# A nanobody against the antidote epsilon protein of Gardnerella vaginalis

The starting design is a 114-residue nanobody that sits against a mostly helical surface of the antidote epsilon protein, using all three CDR loops and part of its framework.

Target sequence: MFGLFNSFRKSSSGNTLSSLDNYRLTLGIELFKERGAAVLGRLHRYQKKRNISIDDDSNPSIQASNKLSDLVNTKVYCISSFDELKKFNQQLDNVEKSFLKS

Starting design: QVQLQESGGGLVQAGGSLRLSCAASGSSSYPYNMGWYRQAPGKQREFVAISYGRRIKYAGSVKGRFTISRDNAKNTVYLQMNSLEPEDTAVYYCNVLYDAKQYWGQGTQVTVSA

This is the structural model for those sequences.
């Protein structure tokens, strides 16, 4: 909720059609951040249960959590299209399928 | 119910230093991800630094000048800001991921004068 104001993108003209699409994209980005945090939390529990060292860069689950941390905390601020948002959500789906089934 | 309490902001001359702190309360376990973001007037919020596990990432504009650290026993994250420039002027926000949920502080003002 707090981040919606700060995620707003403004078109060069500021017209109403561009403003509506910006609102929709902003909400989708906030939902992605919320879901991404949840997936990361589950992945961290997965690693802890299995005594996987967070420094084990060769472990696929560590590679996944590093990638997701980058998406959720840094790259998310560069999303400028619904297609990019869809690809980011697909990354979350892939992690869930690979590590978090059950 | 995690609550974040930020401190350490203020006014400093260019070239100076500040240390920000953000204490998380409301649980006995430490957050997985802790980080700092900032928002200057008229600009979008931007990433500054994050710690997750033993990994640390910085925005390019602050690398070499800012250092994130944390004290897991106190559930506190710090941002040491050295060689401050006027372009670093912003409200600084801490963010933590705790038990699969993100939390934000209310922000602390940092002002760097020429």
């Amino acid at each position: 909720m707090f981040g919606l104001f700060n995620s707003f993108r403004k078109s060069s003209s500021g017209n109403t059609l561009s403003s509506l699409d910006n609102y929709r994209l902003t909400l989708g980005i906030e939902l992605f951040k919320e879901r991404g945090a949840a997936v990361l939390g589950r992945l961290h529990r997965y690693q802890k249960k299995r005594n996987i060292s967070i420094d084990d860069d060769s472990n696929p689950s560590i590679q996944a959590s590093n990638k997701l941390s980058d998406l959720v905390n840094t790259k998310v601020y560069c999303i400028s299209s619904f297609d990019e948002l869809k690809k980011f959500n697909q990354q979350l789906d892939n992690v869930e399928k690979s590590f978090l089934k059950s | 119910q995690v609550q974040l309490q930020e401190s350490g902001g203020g006014l400093v001359q260019a070239g100076g230093s500040l240390r920000l702190s953000c204490a998380a309360s409301g649980s006995s376990s430490y957050p997985y991800n802790m980080g700092w973001y900032r928002q200057a007037p008229g600009k979008q919020r931007e990433f500054v630094a994050i710690s997750y596990g033993r990994r640390i990432k910085y925005a390019g504009s602050v690398k070499g000048r800012f250092t994130i650290s944390r004290d897991n026993a106190k559930n506190t994250v710090y941002l040491q800001m050295n060689s401050l420039e006027p372009e670093d002027t912003a409200v600084y926000y801490c963010n933590v991921l705790y038990d699969a949920k993100q939390y934000w502080g209310q922000g602390t003002q940092v002002t760097v004068s020429a």

Numbering is sequential along each chain and follows no antibody scheme. In CDR1, Y32 rests on target H44. CDR2 meets target N66 and N73 and forms salt bridges to target D55 and D70, while CDR3 covers target A37 and G41 and pairs with target R45. The framework adds contacts with target N73, T74 and Y77.

All structures and mutation effects here come from computational prediction, and none has been measured.

## P31I in CDR1

The predicted effect of P31I is positive. Neither residue touches the target consistently, but binder Y30 now meets target I54, and binder N33 and Q102 gain hydrogen bonds to target S69 and N73, respectively. Removing proline may let the loop settle differently. This candidate becomes the working design.

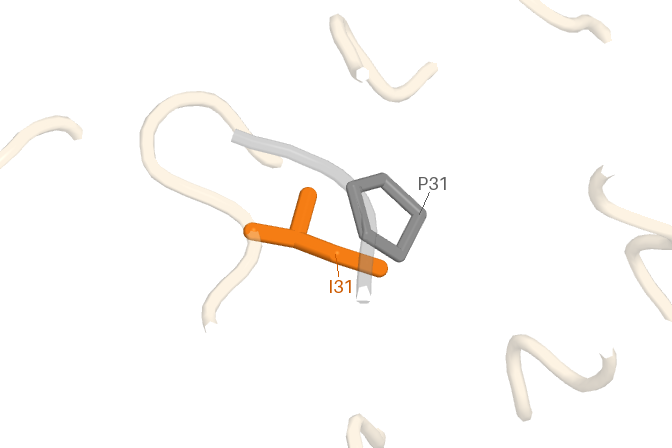
P31I, with the old side chain gray and the new one orange; target residues, blue in other close-ups, are too distant to appear. Here and below, any dashes link polar atoms that lie close in one sampled model; a bond that most other predictions lack is treated as absent in the text.

## L97W in CDR3

L97W scores far below the working design and is dropped. Leucine lies against target A37 and L40, whereas tryptophan leaves the nanobody without a reliable placement. The indole is probably too large for this spot.

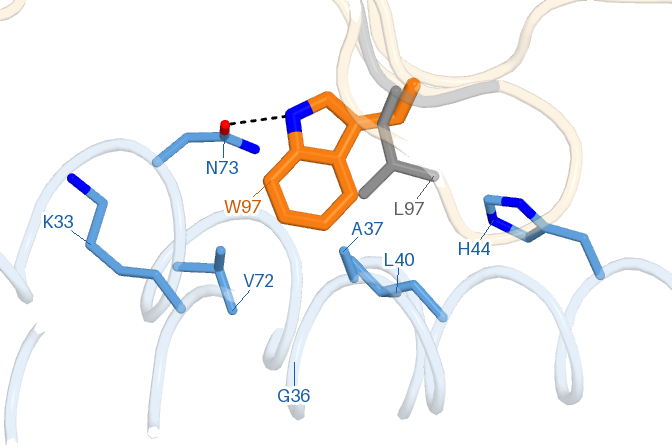
L97W beside target A37, L40 and N73.

## Y52S in CDR2

Y52S is predicted to be strongly damaging. Tyrosine covers target N66 and S69. Serine hydrogen-bonds to the latter, and binder R55 gains a bond to the former, but these apparently cannot replace the ring's packing. Tyrosine stays.

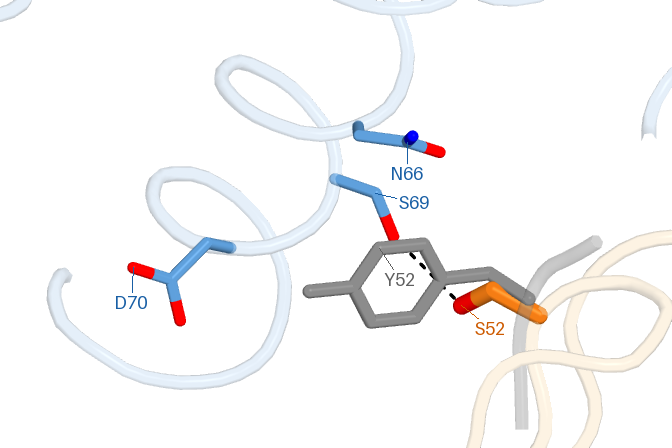
Y52S with target N66, S69 and D70.

## S28I in CDR1

S28I ranks about level with the working design and is not adopted. Neither side chain has a lasting target contact, so the added hydrophobic surface has no evident partner.

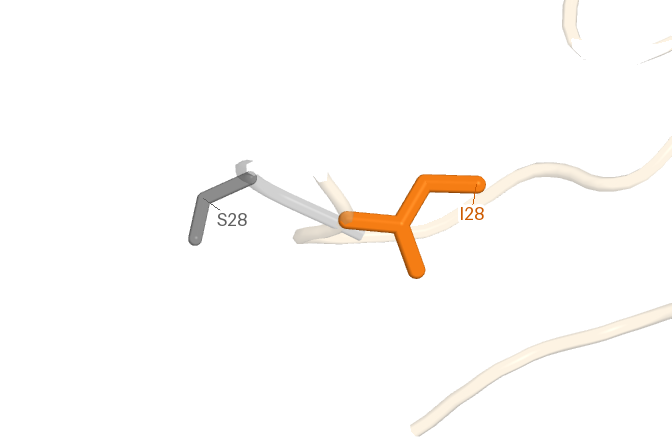
S28I, with no target residue near enough to draw.

## Y32F in CDR1

Y32F is predicted to be tolerated, without gain. Phenylalanine keeps the packing against target H44 and I54 but loses the hydrogen bond to target N66, suggesting that the hydroxyl contributes little. The working design keeps Y32.

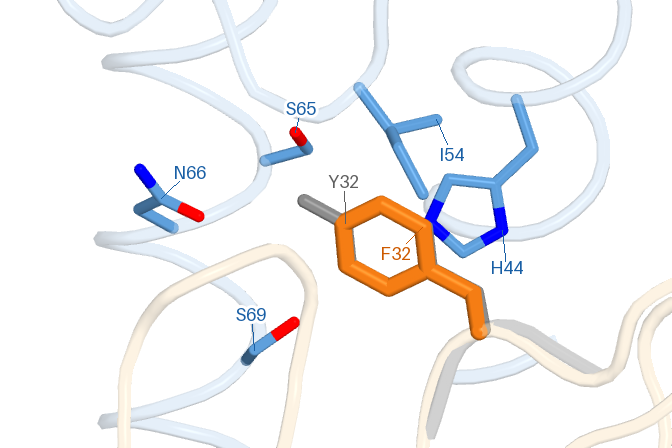
Y32F near target H44, I54 and N66.

## Y52H in CDR2

Y52H scores above the working design and is carried forward. Histidine preserves tyrosine's contacts with target N66 and S69, reaches target I54 and S65, and hydrogen-bonds to target H44 and N66. Binder R54 and R55 also gain hydrogen bonds involving backbone atoms, with target D55 and N66 respectively. A compact ring that can donate and accept hydrogen bonds seems to suit this polar patch.

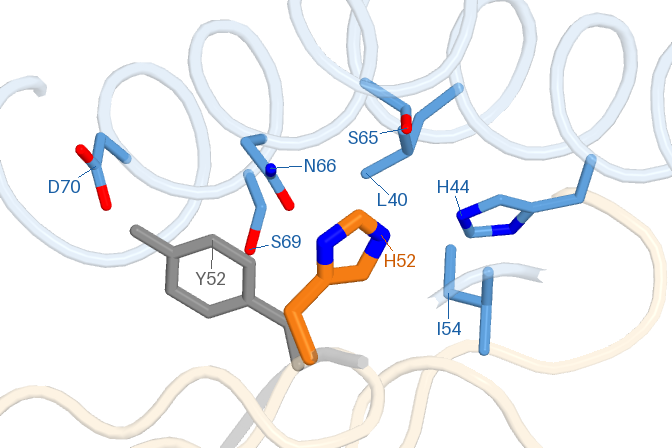
Y52H among target H44, I54, S65, N66 and S69.

## A100W in CDR3

A100W ranks worse and is set aside. Alanine touches target A38, while tryptophan lies on target G41 and R42 instead. Its bulk may keep the loop from approaching the helix closely.

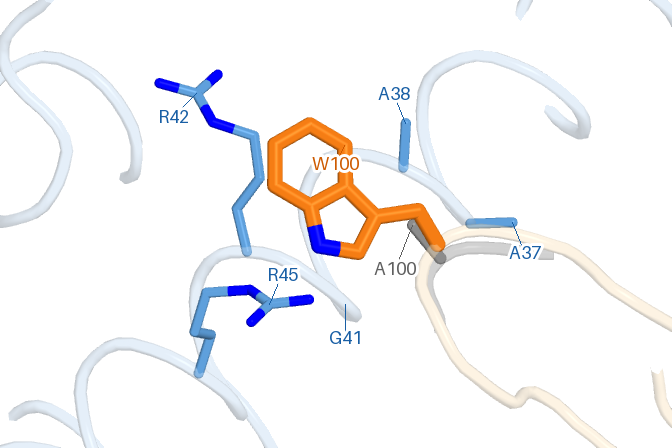
A100W alongside target A38, G41 and R42.

## L97I in CDR3

The predicted effect of L97I is neutral, and leucine remains. Isoleucine holds target A37 but not L40, and binder Q102 loses its hydrogen bond to target N73. New contacts may compensate: binder Y30 and Y32 reach target K48, and binder N33 bonds to target N73.

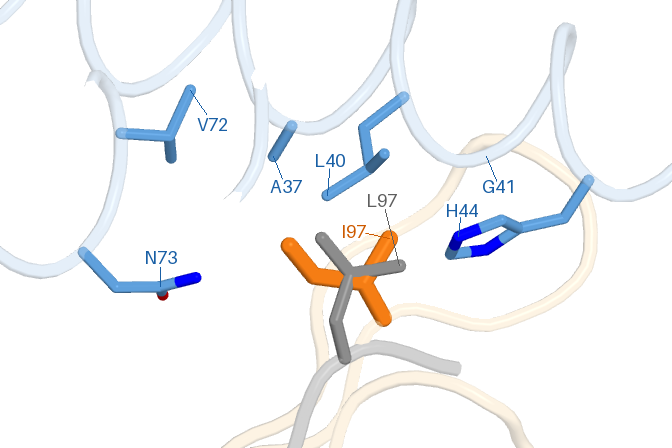
L97I facing target A37 and L40.

## R55T in CDR2

R55T scores below the working design and is not kept. Arginine lies against target N66, hydrogen-bonds to its backbone and forms a salt bridge with target D70. The short, uncharged threonine offers only a hydrogen bond to target N66. The bonds from binder R54 to target D55 and binder Q102 to target N73 also disappear, so the cost may extend beyond the lost charge.

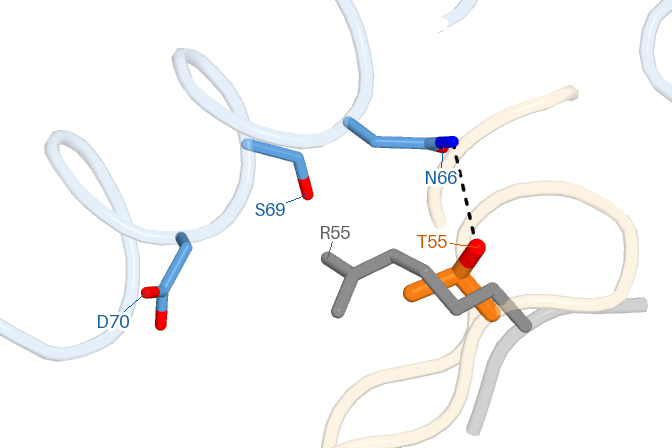
R55T next to target N66 and D70.

## N33T in CDR1

N33T has a negative predicted effect, so asparagine stays. It hydrogen-bonds to target S69, whereas threonine only grazes target S69 and N73. Binder H52 also loses its bonds to target H44 and N66 and its contact with target S65, suggesting that N33 supports the neighbouring polar network.

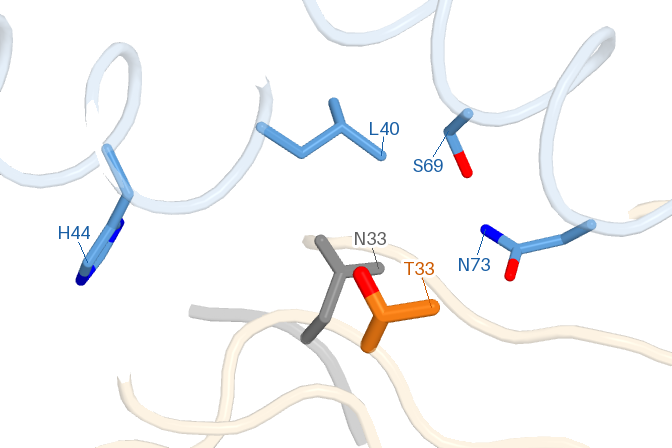
N33T with target H44, S69 and N73.

## A100G in CDR3

A100G is predicted to be advantageous and joins the working design. Alanine's packing against target A38 gives way to a hydrogen bond between the two backbones, plausibly because glycine permits a closer approach. The gain comes despite lost packing from binder L97 and Q102 to target L40 and A37, and a lost bond from binder R55 to the backbone of target N66.

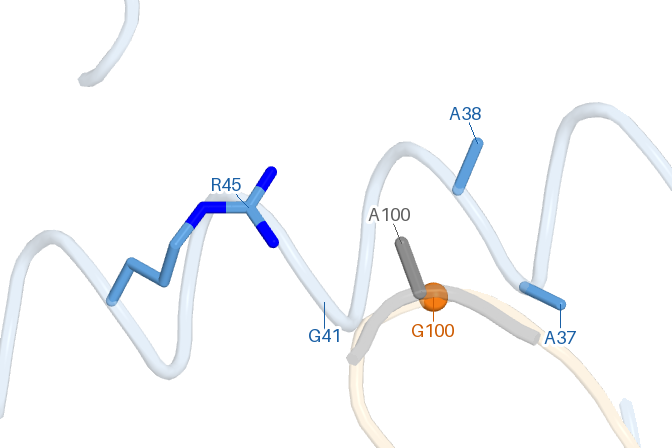
A100G beside target A37, A38 and G41.

## N33R in CDR1

N33R ranks far worse and is discarded. With arginine replacing the asparagine that bonds to target S69, the prediction yields no dependable arrangement of the complex. Crowding by the long, charged side chain is possible, though there are no contacts to confirm it.

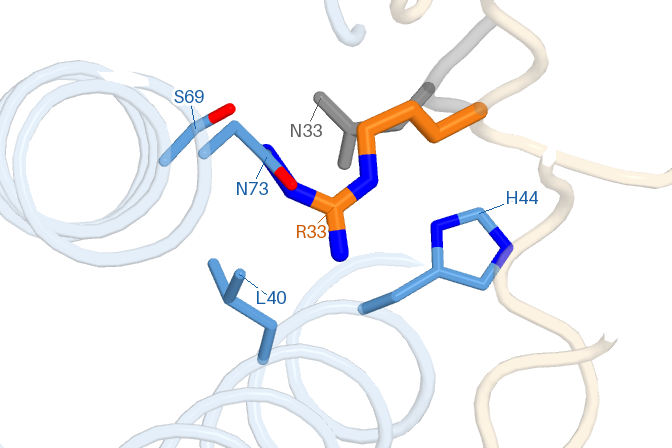
N33R near target L40, H44, S69 and N73.

## H52Y in CDR2

The reversion H52Y scores about the same as the working design, which retains histidine. Tyrosine lies on target N66, S69 and D70 without histidine's hydrogen bonds, and binder R54 loses its backbone bond to target D55. However, binder Y32 gains bonds to target S65 and N66, and binder L97 regains target L40. These may explain why histidine's earlier advantage does not show in this background.

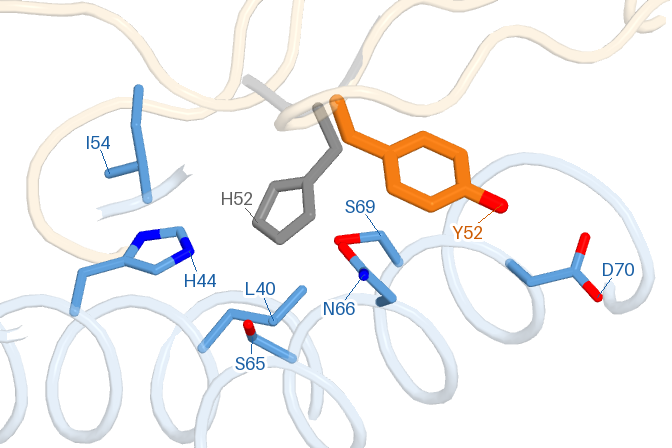
H52Y among target H44, S65, N66, S69 and D70.

## I50T in CDR2

I50T ranks better and enters the working design. Isoleucine touches target N73, while threonine touches both N73 and T74, polar neighbours that may favor a smaller, more polar partner. In the binder's framework, Q44 gains a hydrogen bond to target R9 and R45 meets target Y77, although Y37 loses a bond to target N73. Part of the benefit may therefore be indirect.

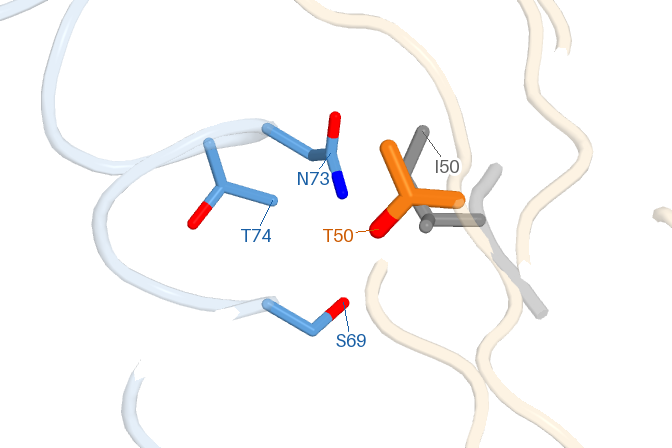
I50T against target N73 and T74.

## D99F in CDR3

The predicted effect of D99F is strongly negative, and aspartate is retained. Phenylalanine can lean on target R45 but cannot replace the salt bridge to it. The nanobody shifts, losing the bond from its Q44 to target R9 and the packing of its K57 on target D70. The charge pair appears to anchor the orientation.

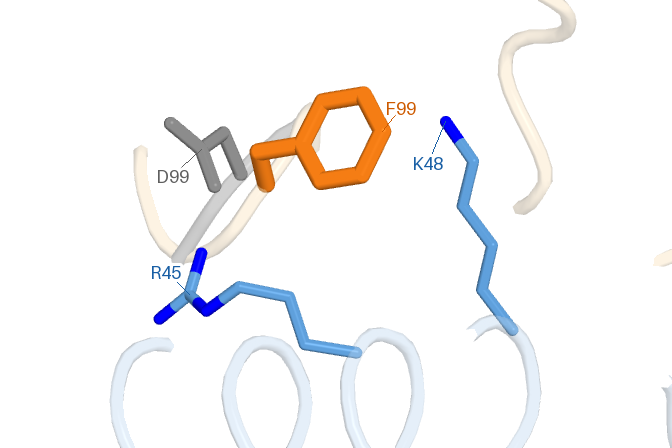
D99F with target R45 and K48.

## Y32H in CDR1

Y32H leaves the ranking essentially unchanged and is not taken up. Both rings rest on target H44 and I54, as phenylalanine does, so the type of ring seems to matter little. Elsewhere, binder R54 gains a salt bridge to target D57 and binder L97 touches target L40, while binder K57 loses its packing on target D70.

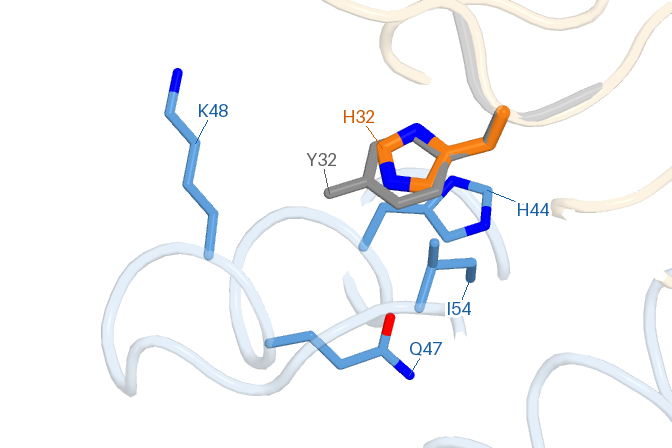
Y32H beside target H44 and I54.

## R55T in CDR2, with T50 and G100 present

In this background R55T is predicted to be tolerated, without gain, and arginine stays. Threonine again hydrogen-bonds to target N66, but the arginine it replaces now merely rests on that residue, so there is probably less to lose. Binder R54 gains a salt bridge to target D57, while binder Q44, R45 and T50 lose contacts with target R9, Y77 and N73, respectively.

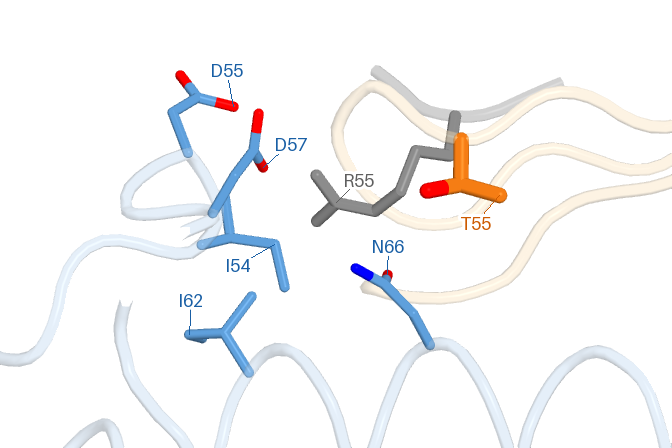
R55T near target D55, D57 and N66.

## Q102L in CDR3

Q102L scores on a par with the working design and is not adopted. Glutamine's hydrogen bond to target N73 is exchanged for packing against target K33 and A37, and binder L97 regains target L40. The polar and nonpolar contacts seem roughly to balance.

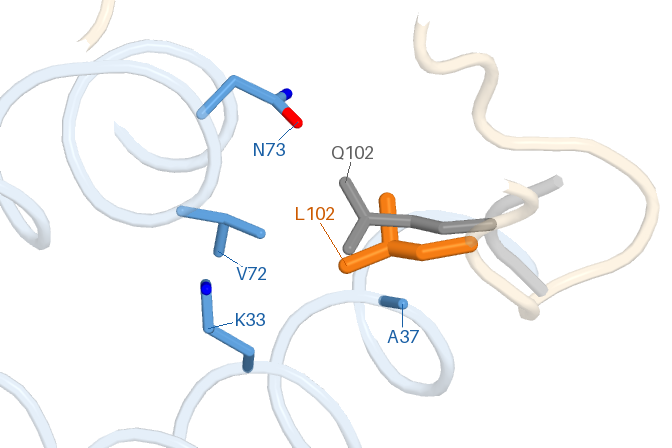
Q102L with target K33, A37 and N73.

## The resulting design

The best design carries P31I, I50T, Y52H and A100G. It ranks far better than the start, and its interface is predicted with confidence.

Final sequence: QVQLQESGGGLVQAGGSLRLSCAASGSSSYIYNMGWYRQAPGKQREFVATSHGRRIKYAGSVKGRFTISRDNAKNTVYLQMNSLEPEDTAVYYCNVLYDGKQYWGQGTQVTVSA

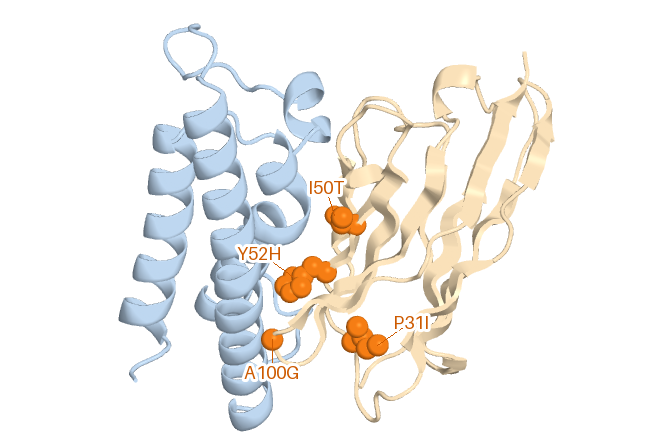
The final complex, with the target pale blue, the binder pale orange and the side chains changed from the start as orange spheres.

## What this target wants from a binder

The predictions favor a polar centre: binder N33 bonding to target S69, T50 against target N73 and T74, and a ring at binder position 52 over target N66 and S69. Histidine serves there, as does tyrosine once G100 is present. At binder position 32, tyrosine, phenylalanine and histidine all cover target H44 and I54, while isoleucine is preferred to proline at 31 despite making no steady contact.

In CDR3, they favor an acidic residue at 99 for target R45, glycine at 100 against target A38, and leucine or isoleucine at 97 on target A37. Binder R54 and K57 pair with target D55 and D70, and framework Y37 and F47 cover target N73, T74 and Y77, although no candidate tests these positions.

The changes to avoid, on these predictions, are tryptophan at binder position 97 or 100, threonine or arginine at 33, serine at 52, and phenylalanine in place of the charge at 99. Positions 28 and 102 accept the substitutions tried, whereas the value of arginine at 55 depends on the rest of the design.